Engineer: The target is a STAS/SEC14 domain-containing protein from Cytophagales, possibly just one domain of it: MTKELINPFGRVYLSIKEDSQNRLIYVNWMGYLTEENVKTGAKAYTQALADAGYNCVLNDTRLIIGSWDHSMDWVINEWAPSAAKAGLKRFAMLANPESFGESSASTFLNQLKSFEAKSFDNLETAKKWLAAYSTVK

The starting binder is a 118-residue nanobody: QVQLVESGGGLVRPGGSLRLSCAASGSIFSDLTMGWYRQAPGKQRELVARITSDGNTYYADSVKGRFTISRDNAKNAVYLQMNSLKPEDTAVYYCNAEDFYYDLDEYWGQGTQVTVSS

Co-folded model of the target and the binder:
């Protein structure tokens, strides 16, 4: 399953892909994001997670331009609890070091209580951390 | 490693119709966002129409109601049906594909000429 969300100007702002090999939902955000983009996108990939029966999301924010702090209250207080109910257990965030996106990710991680989440600057380390959930020891 | 080949261009009178086809090679076609761009002489390349992997569409204002993008994942093809053609639609039309999985990859065809003239 692969899905793209486009803004009114025809630009893709979120790609959602079911990665069956790694049993995760991969999401790739790009460009300037409005509050409506964040809400619509987060609801869409949370539904994809529930439909796939997976528990892990790899949330790629490296292509976001600017911060997404405008959505922080909703993400923490509304989205995160609903995502946990949908089955989300581990949430890996890919961010570029020293970016506004990393600052937003740090703020998110400091406030999050609904599931386990961690920030990464490397795709393979994020995938390994998520894979450890599937092979509980 | 996606290759795109356009066809269906040609000379047509104003008010006429053409159907462009883009054949894609590669096993990941159903995961790609596909599009048509055009470039008239002396102008920048512009987005004409886009269709996402799951079928959502976008059209430039200048072509809404006249052009229709579609895809056939079984044939690895994307199409642009162009109706009510105008002289200002004269351009080279390019097929485009984008893959958003991990790294952003973008692919372009060589282009097909569309000429709308008396």
């Amino acid at each position: 399953m692969t899905k793209e969300l486009i803004n009114p100007f025809g630009r893709v702002y979120l790609s959602i892909k079911e990665d069956s090999q790694n049993r995760l939902i991969y999401v790739n955000w790009m460009g300037y994001l409005t509050e409506e983009n964040v809400k619509t996108g987060a609801k869409a990939y949370t539904q994809a997670l529930a439909d796939a029966g997976y528990n892990c999301v790899l949330n790629d924010t490296r292509l976001i331009i600017g911060s997404w702090d405008h959505s922080m209250d909703w993400v923490i207080n509304e989205w995160a609890p609903s995502a946990a109910k949908a089955g989300l257990k581990r949430f890996a965030m890919l961010a570029n070091p020293e970016s506004f996106g990393e600052s937003s990710a740090s703020t998110f991680l400091n406030q999050l209580k609904s599931f386990e989440a961690k920030s990464f600057d490397n795709l393979e380390t994020a995938k390994k951390w998520l894979a450890a959930y599937s092979t509980v020891k | 490693q996606v290759q795109l080949v356009e066809s269906g261009g040609g000379l047509v009178r104003p008010g006429g119709s053409l159907r462009l086809s883009c054949a894609a090679s590669g096993s990941i076609f159903s995961d790609l966002t596909m599009g048509w761009y055009r470039q008239a002489p002396g102008k920048q390349r512009e987005l004409v129409a886009r269709i996402t992997s799951d079928g959502n569409t976008y059209y430039a204002d200048s072509v809404k109601g006249r052009f229709t993008i579609s895809r056939d994942n079984a044939k690895n093809a994307v199409y642009l049906q162009m109706n009510s053609l105008k002289p200002e639609d004269t351009a080279v039309y390019y097929c485009n594909a984008e893959d958003f999985y991990y790294d952003l990859d973008e692919y372009w065809g060589q282009g097909t000429q569309v000429t709308v003239s008396s």

Where does it sit?

Analyst: Mainly on the target's strands, from Thr2 to Met30, the loop from Asn7 to Val12, and helical Leu123 and Lys127. Numbering is sequential along each chain, not by an antibody scheme. All structures and binding effects here are model predictions, and experiments might disagree.

Engineer: Each round mutates the template, the best binder so far. How does p.Asp54Ser in CDR2 with p.Tyr101Phe in CDR3 rank?

Analyst: Far below the template in predicted binding. Originally Asp54 rests against target Lys3, while Tyr101 lies on target Lys17 and Tyr26 and hydrogen-bonds to Asp19. The variant has no reliable pose, and this round cannot separate the two mutations.

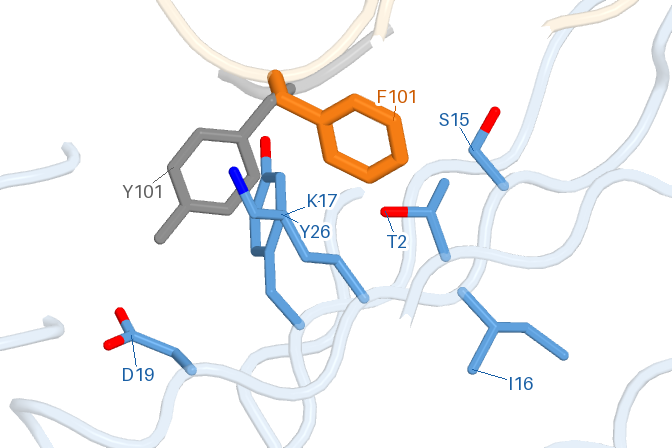
Binder p.Tyr101Phe near target Lys17, Asp19 and Tyr26, with the old side chain gray, the new orange and target residues blue. The close-ups each come from a single predicted structure, whose polar contacts are dashed; the text goes by what most predictions agree on, which may be fewer bonds.

Engineer: Does p.Asp54Leu tighten or loosen the complex?

Analyst: It loosens the modelled complex greatly. Leucine removes a negative charge close to target Glu4, which might seem helpful, yet no dependable pose emerges. Aspartate may matter more for its place beside the target's positive Lys3.

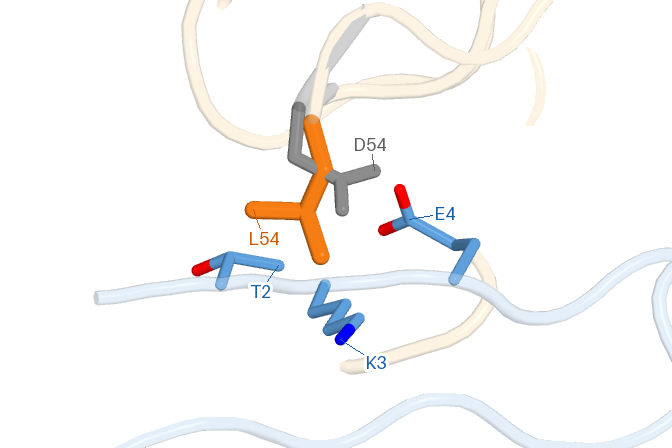
Binder p.Asp54Leu, laid onto the earlier pose, with target Thr2, Lys3 and Glu4.

Engineer: Does p.Tyr58Trp, in CDR2, improve complementarity?

Analyst: Yes, predicted binding improves. Tyrosine covers target Phe9 and Gly10. Tryptophan keeps both, reaches Ile6 and hydrogen-bonds to the Pro8 backbone, so its larger ring and NH donor seem to suit this loop. It joins the template.

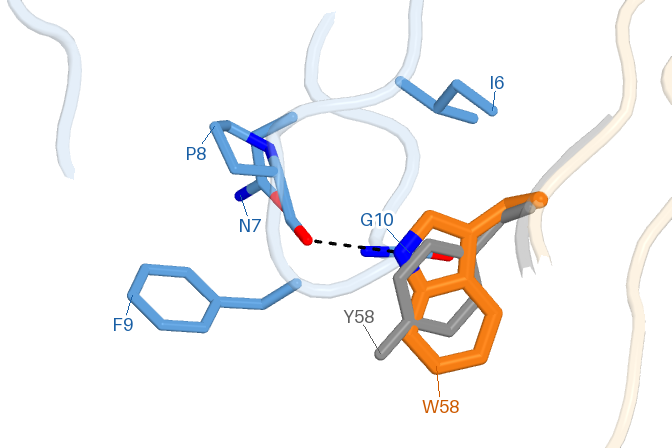
Binder p.Tyr58Trp with target Ile6 through Gly10.

Engineer: Where does p.Asn56Asp, also in CDR2, rank?

Analyst: About level with the template in the prediction. Asparagine grazes target Glu4 and aspartate grazes Ile6, so the position appears peripheral. The template keeps Asn56.

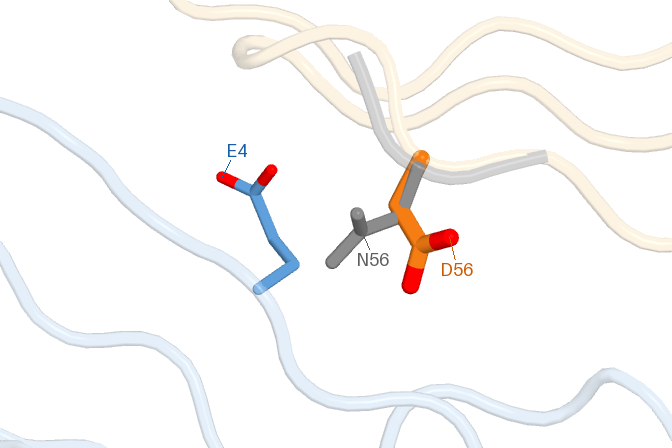
Binder p.Asn56Asp with target Glu4.

Engineer: Is the complex tighter or looser with p.Arg50His in CDR2 and p.Phe100Asn in CDR3?

Analyst: Much looser in the model, with no trustworthy pose. Arg50 normally hydrogen-bonds to the target's Gly10 backbone, and Phe100 nestles among target Glu4, Val12, Ser15 and Met30. Histidine has less reach and asparagine less nonpolar surface; either could be responsible.

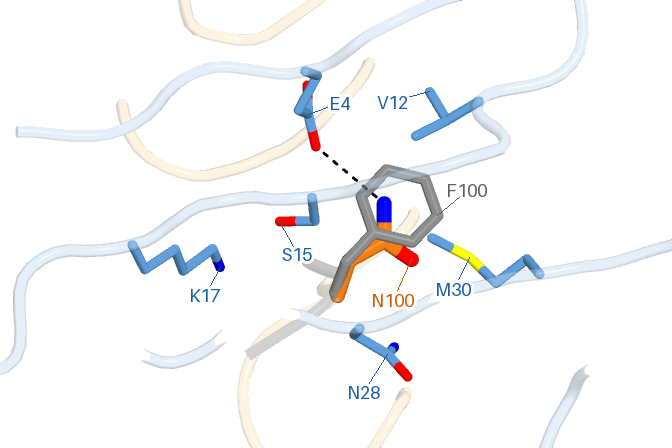
Binder p.Phe100Asn with target Glu4, Val12, Ser15 and Met30.

Engineer: Does p.Asn56Asp with p.Tyr102Phe, in CDR3, improve the fit?

Analyst: No, predicted binding worsens. Phe102 still lies against target Tyr26, Leu58 and Leu123, but loses tyrosine's hydrogen bond to Asp19 and its contact with Lys127. Since p.Asn56Asp alone is neutral, the missing hydroxyl is the likely cause.

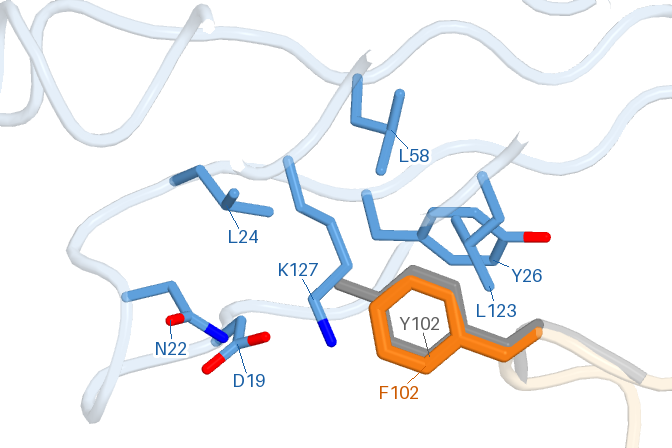
Binder p.Tyr102Phe with target Asp19, Tyr26, Leu58, Leu123 and Lys127.

Engineer: How does p.Arg50Ser with p.Trp58Tyr rank?

Analyst: Below the template, by prediction. Ser50 no longer hydrogen-bonds to target Gly10, Tyr58 gives up target Ile6 and Pro8, and binder Ser53 loses its bond to the target's Thr2 backbone. Undoing the tryptophan gain probably contributes, leaving arginine's share unclear.

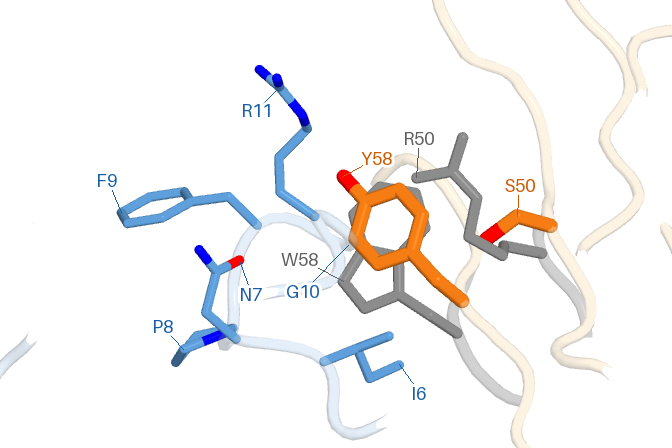
Binder p.Trp58Tyr and p.Arg50Ser with target Ile6 through Arg11.

Engineer: Does p.Tyr101Leu tighten or loosen things?

Analyst: It loosens the computed complex. Leucine keeps target Lys17 and Tyr26 but loses all contact with Asp19, and the salt bridge to Lys17 passes from binder Asp31 to Asp99. A branched side chain may cover this surface less well than a ring.

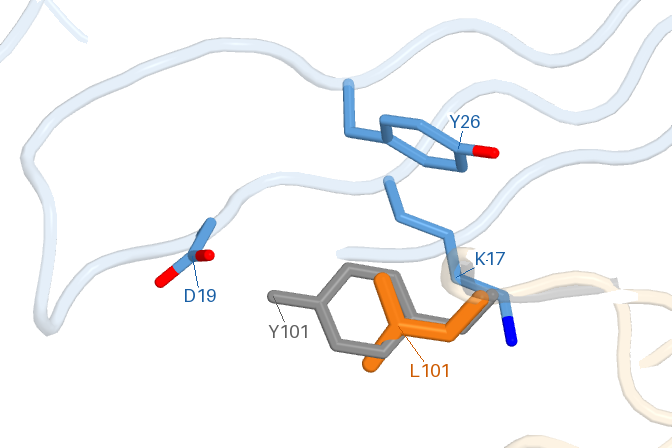
Binder p.Tyr101Leu with target Lys17, Asp19 and Tyr26.

Engineer: Does p.Tyr102Leu improve complementarity?

Analyst: No, modelled binding worsens. Leucine holds on to target Tyr26 and Leu123 but loses Asp19, Leu58, Arg62 and Lys127. Hydrophobicity alone apparently cannot replace tyrosine's reach and polar tip.

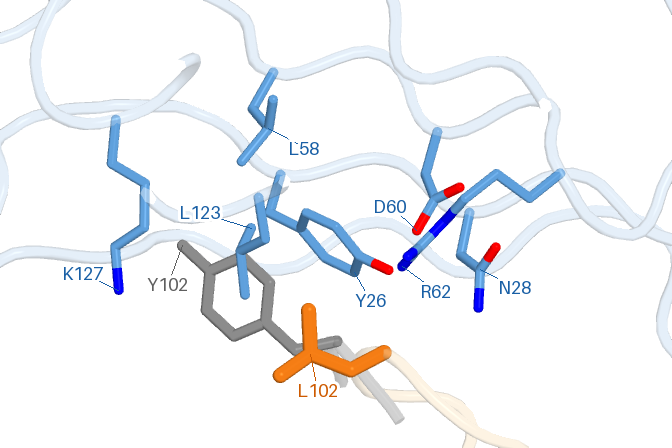
Binder p.Tyr102Leu with target Tyr26, Leu58, Arg62, Leu123 and Lys127.

Engineer: Where does p.Asp54Ser rank alone?

Analyst: Far below the template in the model. Without aspartate beside target Lys3, the binder again finds no convincing pose. This mutation could account for the first round's result by itself.

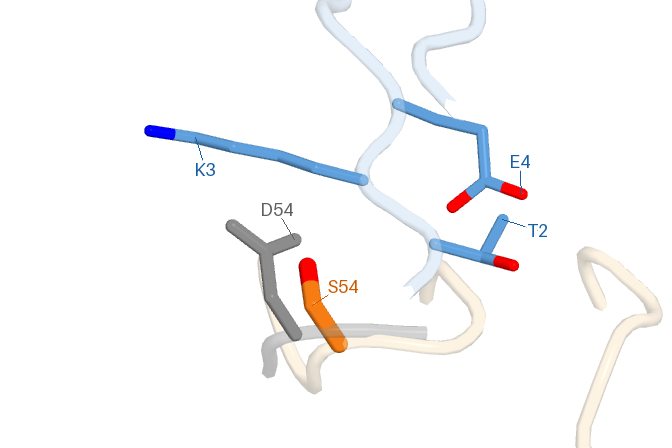
Binder p.Asp54Ser with target Thr2, Lys3 and Glu4.

Engineer: Do p.Ser53Pro in CDR2 and p.Tyr102Asp tighten or loosen the complex?

Analyst: Neither; predicted binding is about unchanged. Proline trades serine's hydrogen bonds to target Thr2 and Glu4 for packing, while binder Asp54 and Asn56 gain bonds to the Glu4 backbone. Asp102 loses the Asp19 bond and much packing, and sits near the target's like-charged Asp60, but forms a salt bridge with Arg62. Binder Asp31 and Tyr101 also lose polar contacts. Gains and losses seem to cancel, and the template stays.

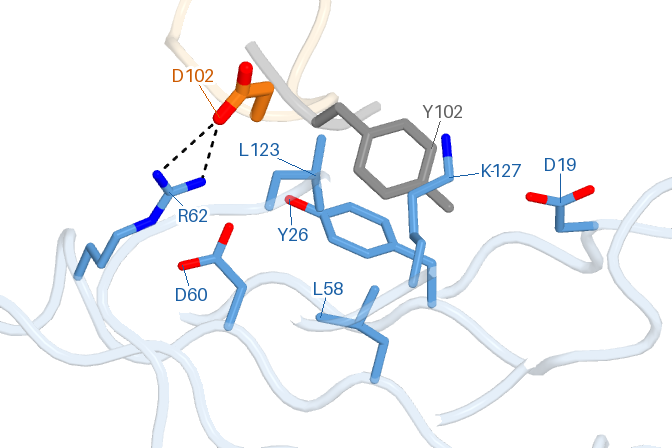
Binder p.Tyr102Asp with target Asp19, Tyr26, Asp60 and Arg62.

Engineer: Does p.Ser53Asn improve the fit?

Analyst: No, predicted binding worsens sharply. Serine's hydrogen bonds to target Thr2 and Glu4 give way to glancing contact, and binder Asp31 loses its bond to Thr2. Asparagine may be too large here, and it lacks the compensating contacts seen in the proline variant.

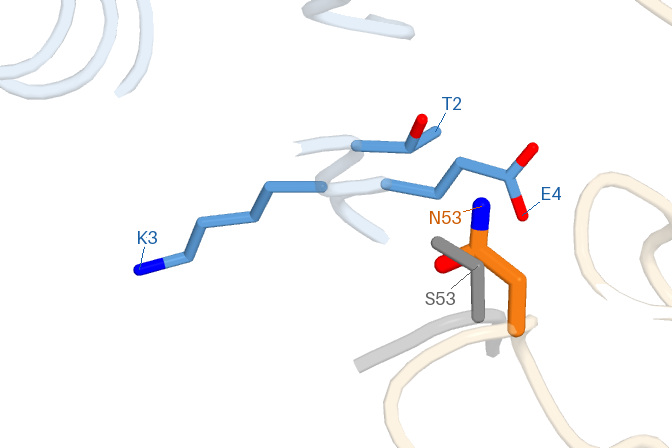
Binder p.Ser53Asn with target Thr2, Lys3 and Glu4.

Engineer: How does p.Tyr101Glu with p.Tyr102His rank?

Analyst: Far below the template in the prediction, without a reliable pose. Both tyrosines normally lie on target Tyr26 and hydrogen-bond to Asp19. Glutamate could repel Asp19 and histidine offers less reach, but their effects cannot be separated.

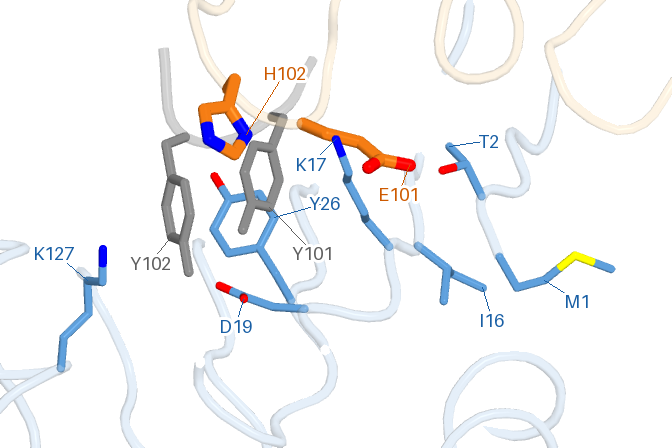
Binder p.Tyr102His and p.Tyr101Glu, laid onto the earlier pose, with target Lys17, Asp19, Tyr26 and Lys127.

Engineer: Is the complex tighter or looser with p.Asp54Asn?

Analyst: Far looser in the model, with no dependable pose. Asparagine nearly matches aspartate's shape, so the charge probably matters, perhaps by attracting target Lys3. The template shows only packing there, so its contacts do not fully explain this sensitivity.

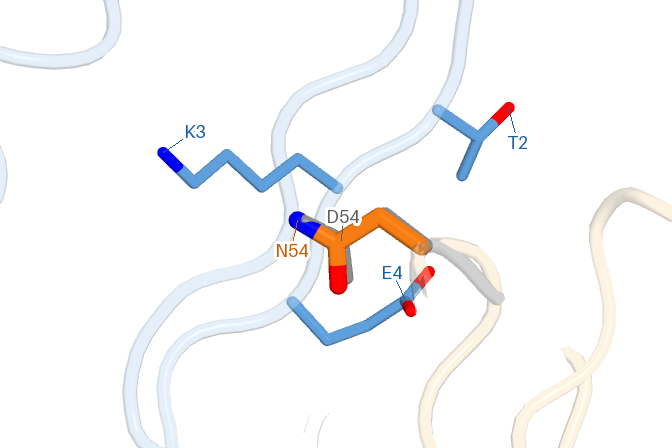
Binder p.Asp54Asn, laid onto the earlier pose, with target Thr2, Lys3 and Glu4.

Engineer: Does p.Thr33Ser in CDR1 with p.Tyr101Phe improve complementarity?

Analyst: Yes, computed binding improves, and both enter the template. Ser33 touches target Glu4 where threonine hydrogen-bonds to it. Phe101 keeps the ring against target Lys17, Asp19 and Tyr26 without the bond to Asp19, suggesting that this hydroxyl is dispensable. The contacts do not explain the gain, and neither mutation can take sole credit.

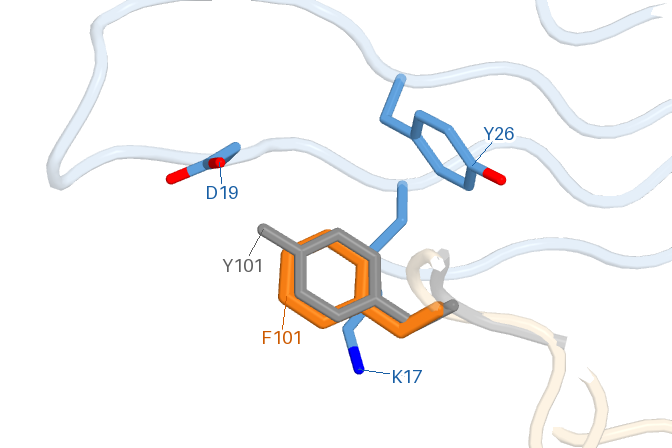
Binder p.Tyr101Phe with target Lys17, Asp19 and Tyr26.

Engineer: Where does p.Tyr102Ala rank?

Analyst: Far below the template in predicted binding. Alanine loses the bond to target Asp19 and merely brushes Tyr26, Arg62 and Leu123. Binder Trp58 and Phe101 also lose packing on target Pro8 and Asp19, respectively. Unlike aspartate, alanine offers no salt bridge to offset the missing ring.

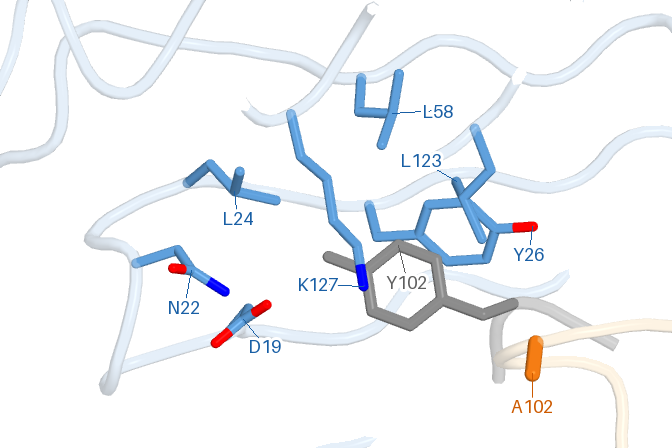
Binder p.Tyr102Ala with target Asp19, Tyr26, Leu123 and Lys127.

Engineer: Does p.Asp103Gly, in CDR3, tighten or loosen the complex?

Analyst: It tightens the modelled complex and joins the template. Aspartate has no lasting target contact, whereas glycine's backbone hydrogen-bonds to target Tyr26 and Asn28, perhaps because the loop can bend closer. Binder Asp54 gains a bond to the target's Glu4 backbone, though Asp31 and Ser53 lose theirs to Thr2, and Ser33 its packing on Glu4.

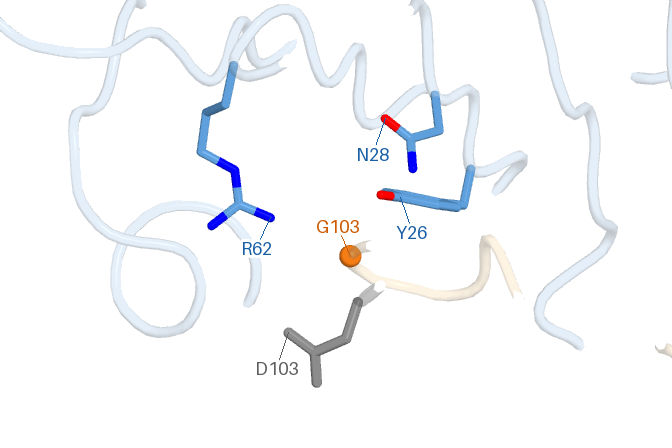
Binder p.Asp103Gly with target Tyr26, Asn28 and Arg62.

Engineer: Does p.Trp58His improve the fit?

Analyst: No, predicted binding worsens. Histidine keeps target Phe9 and Gly10 and hydrogen-bonds to the Gly10 backbone, but lets go of Ile6 and Pro8. Like tyrosine, it seems too small to span the loop.

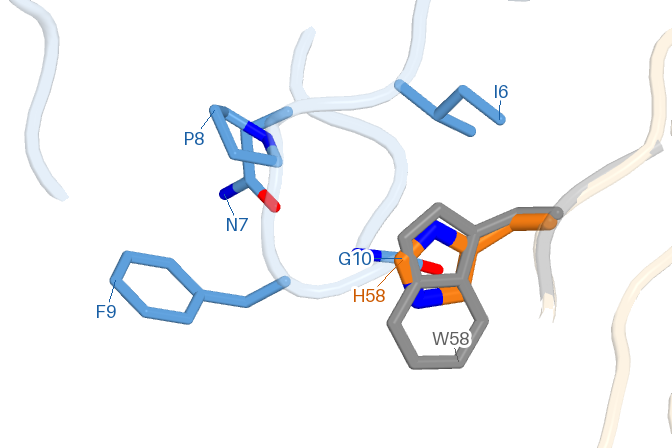
Binder p.Trp58His with target Ile6 through Gly10.

Engineer: Which design is best overall?

Analyst: The one carrying p.Thr33Ser, p.Tyr58Trp, p.Tyr101Phe and p.Asp103Gly. It is predicted to bind far better than the start, with a confidently modelled interface: QVQLVESGGGLVRPGGSLRLSCAASGSIFSDLSMGWYRQAPGKQRELVARITSDGNTWYADSVKGRFTISRDNAKNAVYLQMNSLKPEDTAVYYCNAEDFFYGLDEYWGQGTQVTVSS

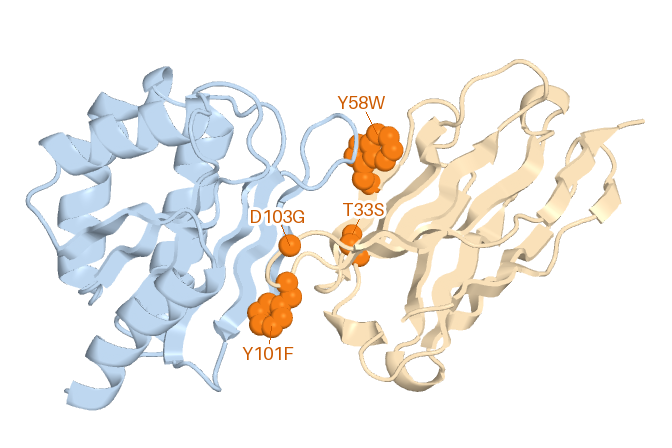
The final complex, with the target pale blue, the binder pale orange and side chains that differ from the start as orange spheres.

Engineer: What does this target want from a binder?

Analyst: In CDR2, the predictions favor tryptophan at 58 across the target's Ile6 to Gly10 stretch, aspartate at 54 beside target Lys3, and a compact residue at 53, such as serine bonding to target Glu4. Ser33 in CDR1 also hydrogen-bonds to Glu4 in the final model.

In CDR3, they favor an aromatic ring at 101 over target Lys17 and Tyr26, tyrosine at 102 reaching target Asp19, and glycine at 103 for backbone bonds. Binder Arg50 and Phe100 look worth keeping, though neither is changed alone.

They argue against neutralizing Asp54, asparagine at 53, smaller rings at 58, leucine at 101, and replacing Tyr102 without supplying a new interaction.